Target, a bacterial hydrogenase expression/formation protein: MSHNILVLGVGNVLLADEGAGVRVVEQLQRRYVFPPQVELIDGGTMGLDLLGYLDDKTHLFIVDAIISRKPPGSVVIEKLSDPPAYFRQKISPHQIGLSELLAVASMQDCLPPDITLFGIVPLDLATGLEMSCEVSRAVEQVVLAVVKELALLGVEGSAVSC

Starting minibinder: MSEKERRRRRRELIVENLLIGVRMVFSVVEDDGKLSEEERNSLVERLAEILEENPDVDDDIRKEVMERFKKFLKLFQ

The two are predicted to dock like this:
């Protein structure tokens, strides 16, 4: 089966736990080599330029801080099945919100058919500070979860030695 | 300006103005994800006014943005 997978980290690393999604992508880029079917993108707060990376993708893995009643540091992994679900999930604020990006992609007919959210619940008191211990641990948990999900699609990453 | 640069600029304008529409919807829509017919019509009028005031948006861009926006609004019925 032919896969074309985008792993997209979003958020702002200057805003403590809001950067968690970008931190996950940084860790993946540092620690693994993936075959060319996998594209790892530090989306930061890039906004609409991210639309170009969605074209021809079969799978989108979104890594971001999320709004949830679960304790800080919780990890939520879920499939995004339809546009209203995307729009009701207000993921952390950025220059352009993820829900807004997905809506524009949908209107442009370039939304990948298989979308998985890897969400990290931030600690509210850490806004504007270094990433909290709870969220730092969750970042590691998500790194491993992304590698596992890619392996389930038949895409193995090789750990970088040294 | 090259042909490729004109096509890129056109796509950028379409996307930028679709985003304006999305932000208007998200500012109005409630937790149930629905908009009344009156709300949807008001949003169409508001976006049309914004596009008419934008000197960078020609008639072709305006028509494409409005067509895609109206289709988007059907998701909130």
């Amino acid at each position: 089966m032919s896969h074309n997978i985008l792993v997209l980290g979003v958020g702002n690393v200057l805003l403590a736990d809001e950067g968690a999604g970008v931190r996950v992508v940084e860790q993946l880029q540092r620690r693994y080599v993936f075959p060319p079917q996998v594209e790892l993108i530090d989306g930061g707060t890039m906004g609409l330029d991210l639309l170009g990376y969605l074209d021809d993708k079969t799978h989108l893995f979104i890594v971001d801080a999320i709004i949830s009643r679960k304790p800080p540091g919780s990890v939520v992994i879920e499939k995004l099945s339809d546009p209203p679900a995307y729009f009701r999930q207000k993921i952390s604020p950025h220059q352009i919100g993820l829900s807004e990006l997905l809506a524009v992609a949908s209107m442009q007919d370039c939304l990948p058919p298989d979308i998985t959210l890897f969400g990290i619940v931030p600690l509210d008191l850490a806004t504007g500070l270094e990433m909290s211990c709870e969220v730092s641990r969750a970042v590691e948990q998500v790194v491993l979860a992304v590698v596992k999900e890619l392996a389930l699609l038949g895409v193995e990453g090789s750990a970088v030695s040294c | 300006m090259s042909e490729k640069e004109r096509r890129r600029r056109r796509r950028e304008l379409i996307v930028e103005n679709l985003l304006i529409g999305v932000r208007m919807v998200f500012s109005v829509v409630e937790d149930d994800g629905k908009l009344s017919e009156e709300e949807r019509n008001s949003l169409v009028e508001r976006l049309a006014e914004i596009l008419e005031e934008n000197p960078d948006v020609d008639d072709d861009i305006r028509k494409e943005v409005m067509e895609r926006f109206k289709k988007f609004l059907k998701l909130f019925q």

All structures and outcomes here are computed predictions rather than experimental measurements.

## Mutant 1

Q: Does the R68K/F69V binder still hold onto the target as well as the starting design?

A: No, it is predicted to hold far less well, so the starting design remains the template. Binder R68 lies against target M107, hydrogen-bonds to its backbone and forms a salt bridge with target D109. Binder F69 only grazes that methionine. The mutant cannot be placed reliably, leaving the cause open.

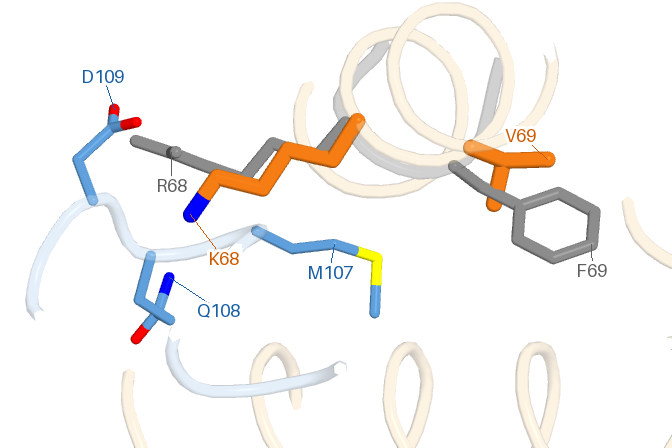
R68K and F69V overlaid on the template's pose near target M107 and D109, with old side chains gray, new ones orange and target residues blue. Each close-up shows one of several predicted models, with close polar atoms joined by dashes; the text follows the consensus of the predictions, so the two can differ.

## Mutant 2

Q: Is it true that L18M/F76D would leave binding unaffected?

A: No, predicted binding drops sharply. In the template, L18 rests on target M107 and Q108, and F76 on target F87. No dependable pose emerges, perhaps because a charged aspartate is a poor partner for an aromatic ring.

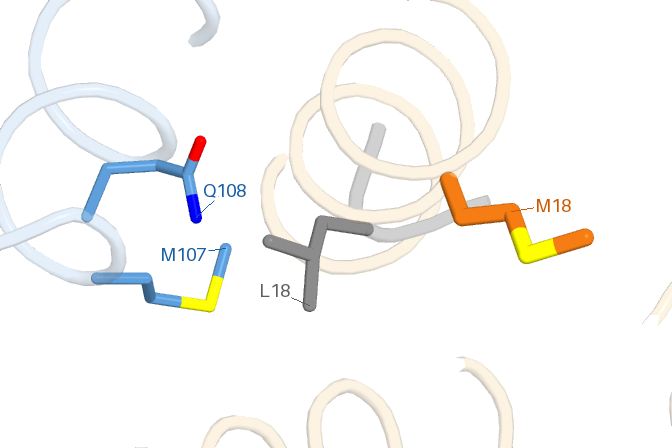
L18M overlaid on the template's pose beside target M107 and Q108.

## Mutant 3

Q: Is R23H/F26L/F72Y affinity-enhancing, affinity-reducing or neutral?

A: Strongly affinity-reducing in the prediction. Template R23 forms a salt bridge with target E100, while binder F26 and F72 both meet target F87. The new arrangement is uncertain, but a shorter, mostly neutral histidine would probably struggle to keep that bridge.

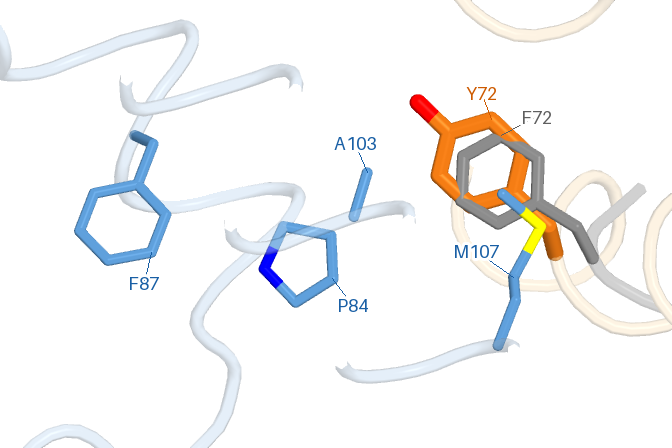
F72Y with target P84, F87, A103 and M107.

## Mutant 4

Q: How would you characterise the effect of V15S/V22L/F72V?

A: Very unfavourable: modelled binding suffers, and no clear pose is found. Binder V15 normally touches target L48, L51 and Q108, while binder V22 and F72 share target A103 and M107. Adding polarity and redistributing bulk may spoil this largely hydrophobic fit.

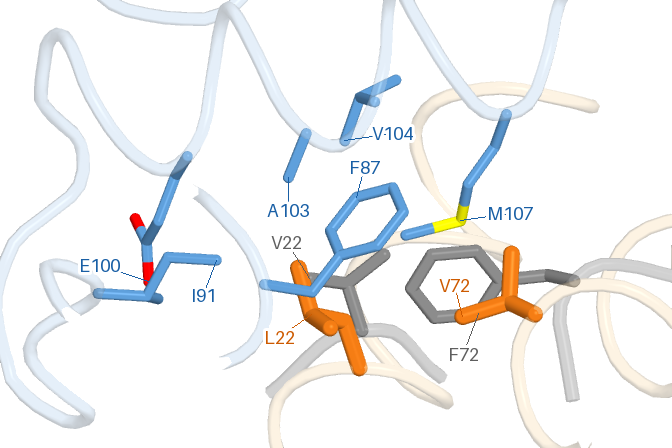
V22L and F72V with target F87, E100, A103 and M107.

## Mutant 5

Q: How does L13T/V22A compare with the template?

A: It is predicted to underperform by a wide margin. Binder L13 has no lasting target contact, whereas V22 sits against target E100, A103 and M107. Threonine might weaken the first helix, or alanine loosen the packing, but there is no trustworthy pose to judge from.

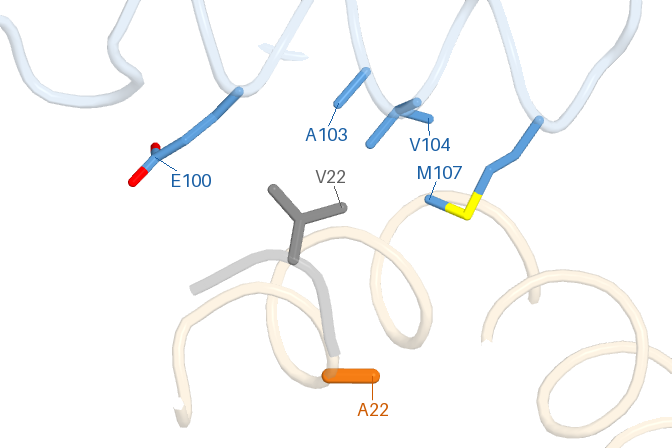
V22A overlaid on the template's pose near target E100, A103 and M107.

## Mutant 6

Q: D31E with F69M: good idea or bad idea for binding?

A: Neither, really. Predicted binding holds steady, and the template stays. Binder loop position 31 gives up a faint contact with target R88, and M69 brushes target M107 as the phenylalanine does. Both positions appear peripheral.

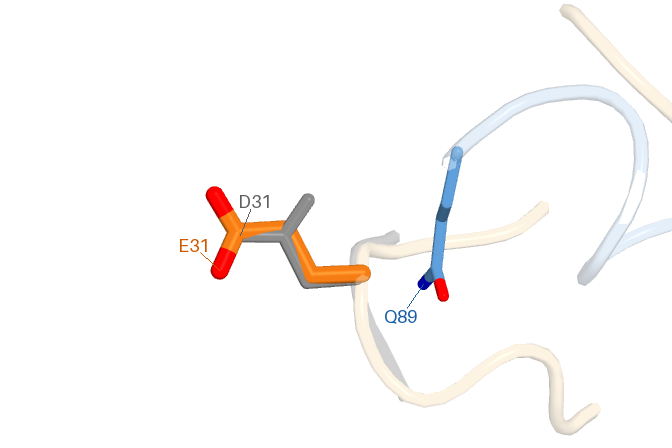
D31E beside target Q89.

## Mutant 7

Q: Does V22A/F72Y hold onto the target as well as before?

A: No, its computed hold is much weaker, and its placement is uncertain. Template F72 nestles among target F87, A103 and M107, where a tyrosine hydroxyl might lack a hydrogen-bond partner. The smaller side chain at binder position 22 could also contribute.

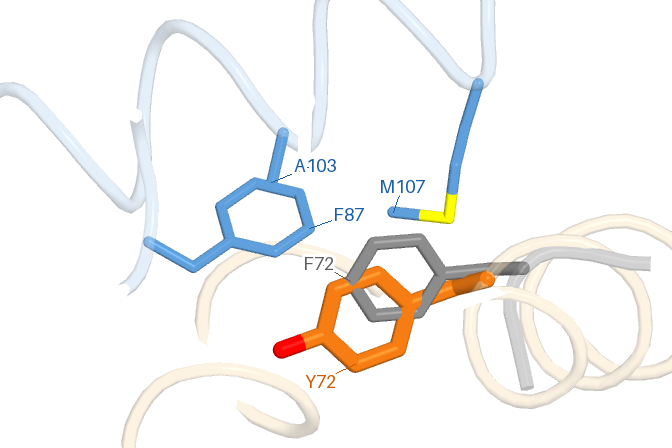
F72Y overlaid on the template's pose among target F87, A103 and M107.

## Mutant 8

Q: Would V22A/F26L leave binding unaffected?

A: No, predicted binding rises, and this becomes the template. Binder L26 keeps the phenylalanine's contacts with target F87, S99 and E100, while A22 only skims the surface. Binder K71 gains a salt bridge with target D109, and F72 reaches target S106.

Two smaller side chains one turn apart may let the binder settle differently. Each also occurs in much poorer mutants, so the accompanying substitutions seem to matter.

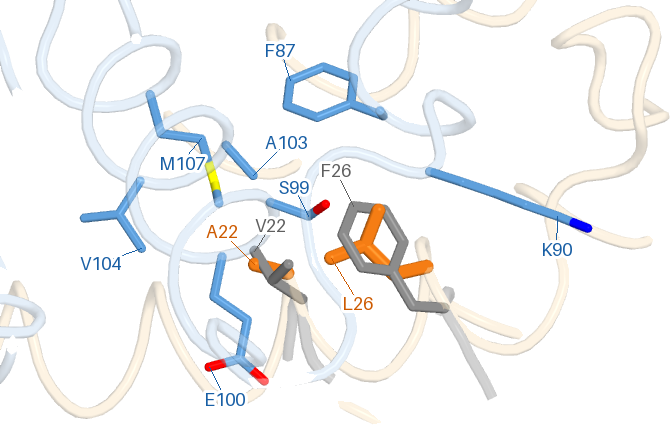
V22A and F26L with target F87, S99, E100, A103 and M107.

## Mutant 9

Q: How would you classify R11K/A22I/L26H for affinity?

A: As severely affinity-reducing, by prediction. Template R11 has no steady target partner, but the other substitutions put bulk back at position 22 and a polar ring beside target F87. Either could disrupt the fit, though the complex is too uncertain to show how.

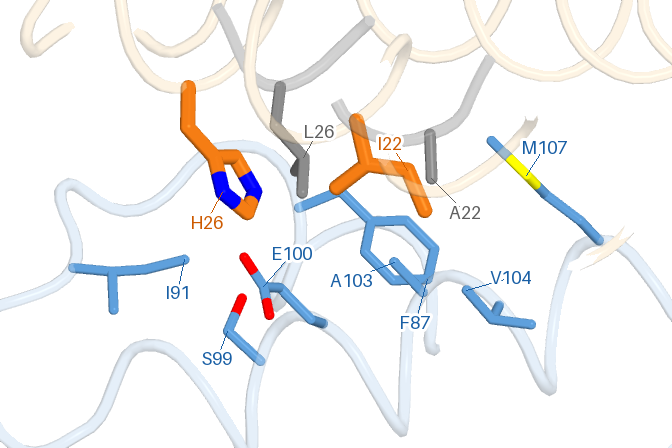
A22I and L26H with target F87, S99, E100 and A103.

## Mutant 10

Q: What is the effect of L19W/R68H/L75I on binding?

A: Unfavourable: predicted binding suffers. Binder W19 retains target L48, E100 and V104, and I75 presses on target P84 and F87. However, H68 lacks the salt bridge to target D109, and binder F72 leaves target S106. These losses may outweigh the added packing, or tryptophan may fit awkwardly.

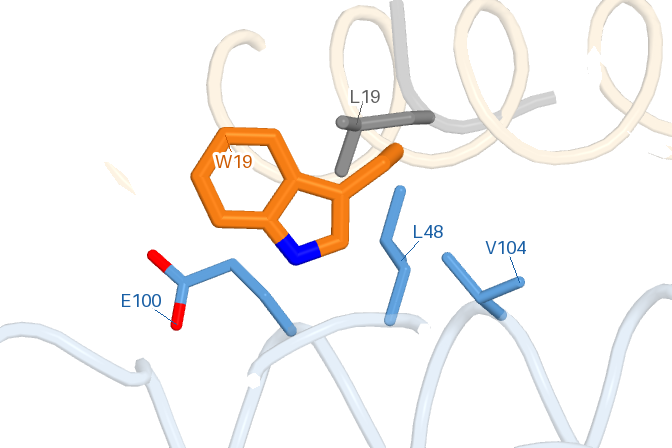
L19W with target L48, E100 and V104.

## Mutant 11

Q: How does M1P/E12M/V15A fare against the template?

A: It is predicted to outperform the template, and replaces it. Binder M12 gains hydrophobic contact with target L48, A15 eases away from target L51, and P1 stays off the interface. Binder R11 now forms a salt bridge with target D55 and a backbone hydrogen bond to target Q108, although F72 loses target S106. The small alanine may let this stretch of helix approach more closely, but no substitution can be credited alone.

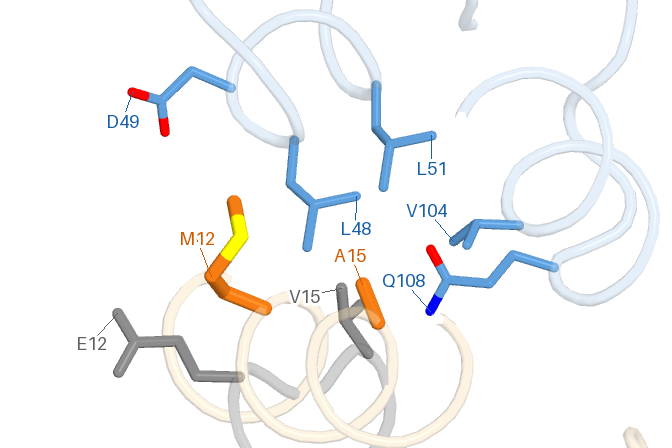
E12M and V15A with target L48, L51, V104 and Q108.

## Mutant 12

Q: Is E30R/F72W a good idea or a bad one?

A: Neither: expected binding is about level, and the template is kept. Binder W72 covers the same target residues as phenylalanine, F87, A103 and M107, suggesting room for a larger ring. Binder R30 merely brushes target R88.

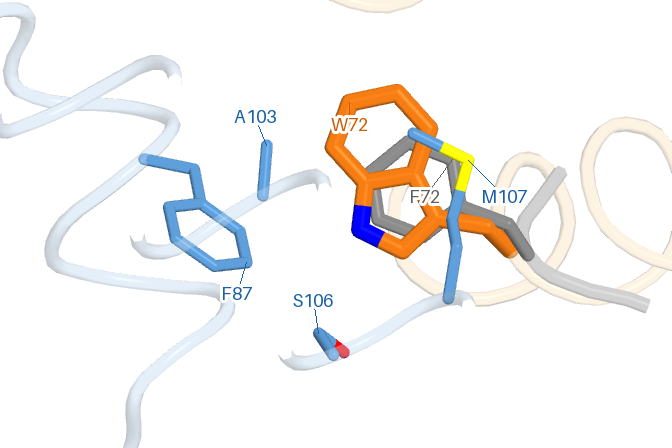
F72W with target F87, A103, S106 and M107.

## Mutant 13

Q: Does A22T/I50N/R68K still hold on as well?

A: Yes, about as well in the prediction, though it is not carried forward. Binder K68 keeps the packing and backbone hydrogen bond with target M107 but loses target D109, so that salt bridge seems dispensable here. Binder T22 leans on target E100, L26 loses target S99, and N50 has no steady partner.

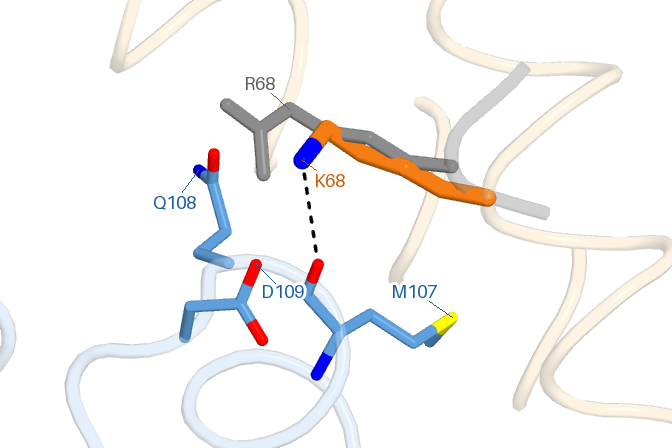
R68K with target M107, Q108 and D109.

## Mutant 14

Q: Is it true that M12L/L18P/F72L would make no difference?

A: No, computed binding falls steeply, with no convincing pose. Template L18 lies against target V104, M107 and Q108, and proline, lacking a backbone amide hydrogen, probably distorts the helix there. The two new leucines could also disturb packing on target L48 and F87.

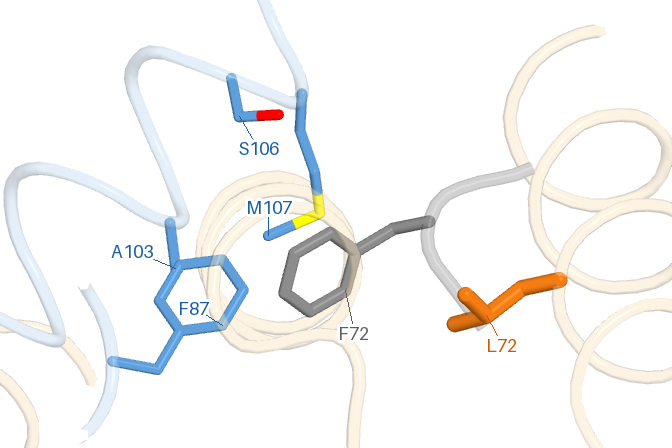
F72L overlaid on the template's pose near target F87, A103 and M107.

## Mutant 15

Q: Does R11I/L19Y/A22T count as affinity-enhancing, affinity-reducing or neutral?

A: Heavily affinity-reducing, as modelled. Isoleucine cannot replace binder R11's charge pairing with target D55, and tyrosine may crowd binder L19's site among target L48, I96, E100 and V104. The pose is unresolved, but mutant 13 tolerates A22T, making that substitution a less likely cause.

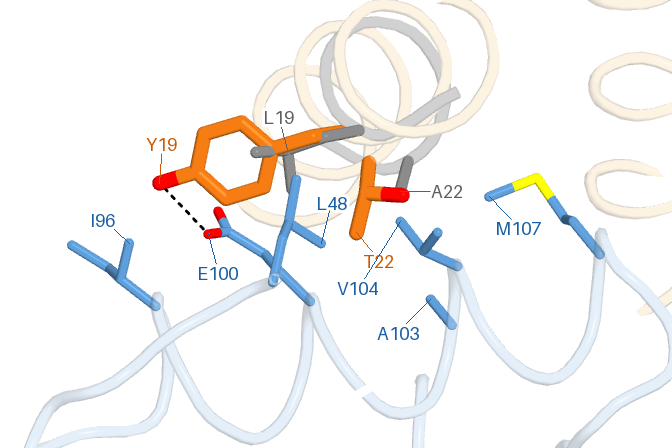
L19Y and A22T with target L48, I96, E100 and V104.

## Mutant 16

Q: How would you describe the effect of R11G/E16Y?

A: Unfavourable: binding is expected to weaken. Binder G11 loses the salt bridge to target D55 and the hydrogen bond to target Q108, while Y16 keeps the glutamate's contact with target L48. The lost bonds and glycine's flexibility within a helix are plausible causes.

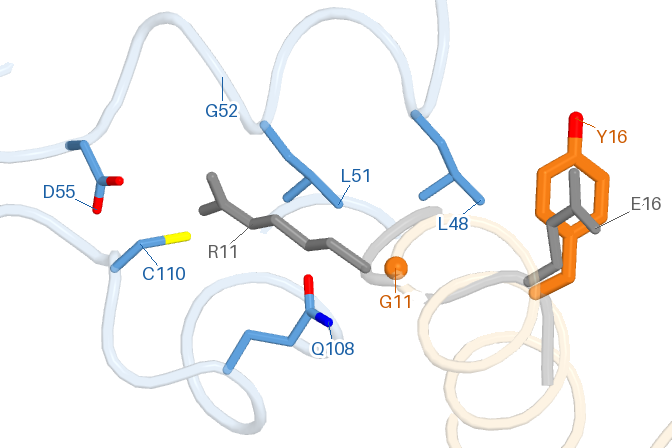
R11G and E16Y with target L48, D55 and Q108.

## Mutant 17

Q: How does L19M/K71T measure up to the template?

A: It roughly matches it in the prediction, so the template stands. Flexible binder M19 keeps target L48, E100 and V104, though not I96. Binder T71 drops a slight contact with target D109, and R23 loses its bridge to target E100. New packing of binder A15 on target L48 may compensate.

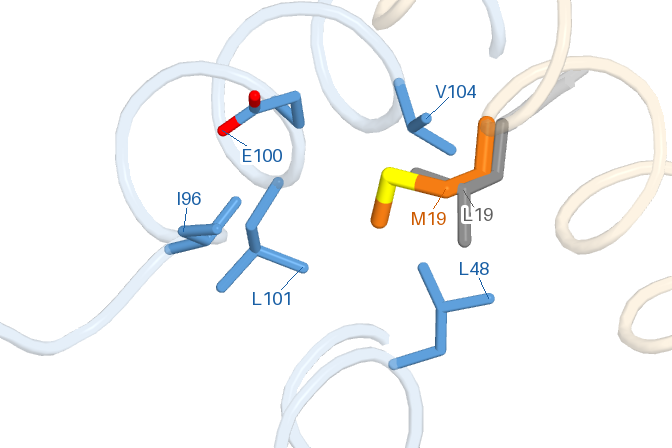
L19M with target L48, I96, E100 and V104.

## Mutant 18

Q: What about R11Y/L18V: good or bad for binding?

A: Neither. Modelled binding barely moves, and the template is unchanged. Binder Y11 gives up target D55 but lies along target L51 and Q108, preserving the backbone hydrogen bond. Binder V18 loses target Q108 as A15 picks it up. Packing apparently can stand in for the salt bridge, an option glycine lacks.

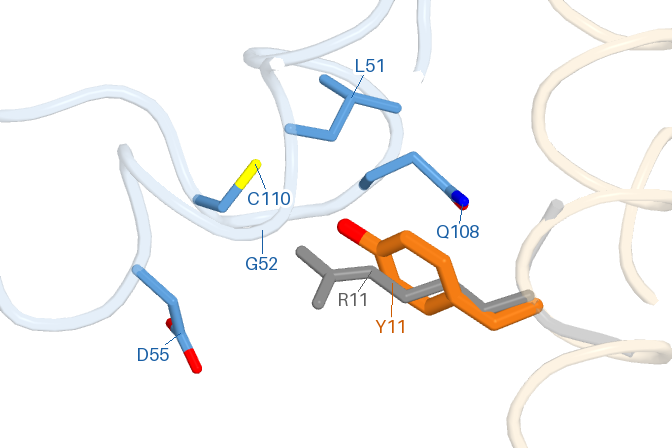
R11Y with target L51, D55 and Q108.

## Mutant 19

Q: Does E38A/R68K keep the template's hold on the target?

A: Yes, it is predicted to hold about as well, and is not adopted. Binder position 38 stays off the interface. Binder K68 still rests on target M107 without the arginine's hydrogen bond or salt bridge, suggesting that packing by a long side chain suffices.

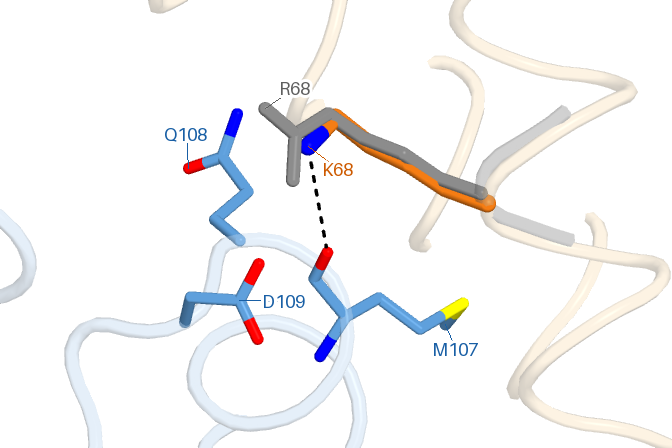
R68K beside target M107, Q108 and D109.

## The best design

The best design is mutant 11, which carries M1P, E12M, V15A, V22A and F26L. It is predicted to bind far better than the start, with a confidently modelled interface.

Its sequence: PSEKERRRRRRMLIAENLLIGARMVLSVVEDDGKLSEEERNSLVERLAEILEENPDVDDDIRKEVMERFKKFLKLFQ

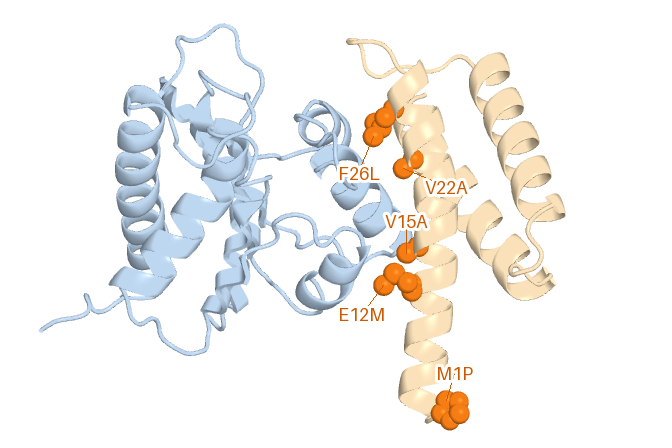
The whole final complex, with the target pale blue, the binder pale orange and side chains that differ from the start as orange spheres.

## What this target wants

The predictions favour a largely hydrophobic face built from the binder's first and third helices. On the first, aliphatic side chains or methionine at 12, 18, 19 and 26 cover target L48, V104, M107 and F87. Small residues at binder positions 15 and 22 accompany the gains. On the third, aromatic rings at 72 and 76 meet target F87, with phenylalanine or tryptophan suiting 72.

Binder R11, R23 and R68 pair with target D55, E100 and D109, respectively. Each bridge is absent from some mutant of similar predicted affinity, and tyrosine serves at 11, as does lysine at 68.

The predictions discourage helix breakers at binder positions 11 and 18, large rings at 19, bulky residues at 22, histidine at 23, 26 or 68, aliphatic residues or tyrosine at 72, and aspartate at 76. Each warning is an inference from mutants with several substitutions.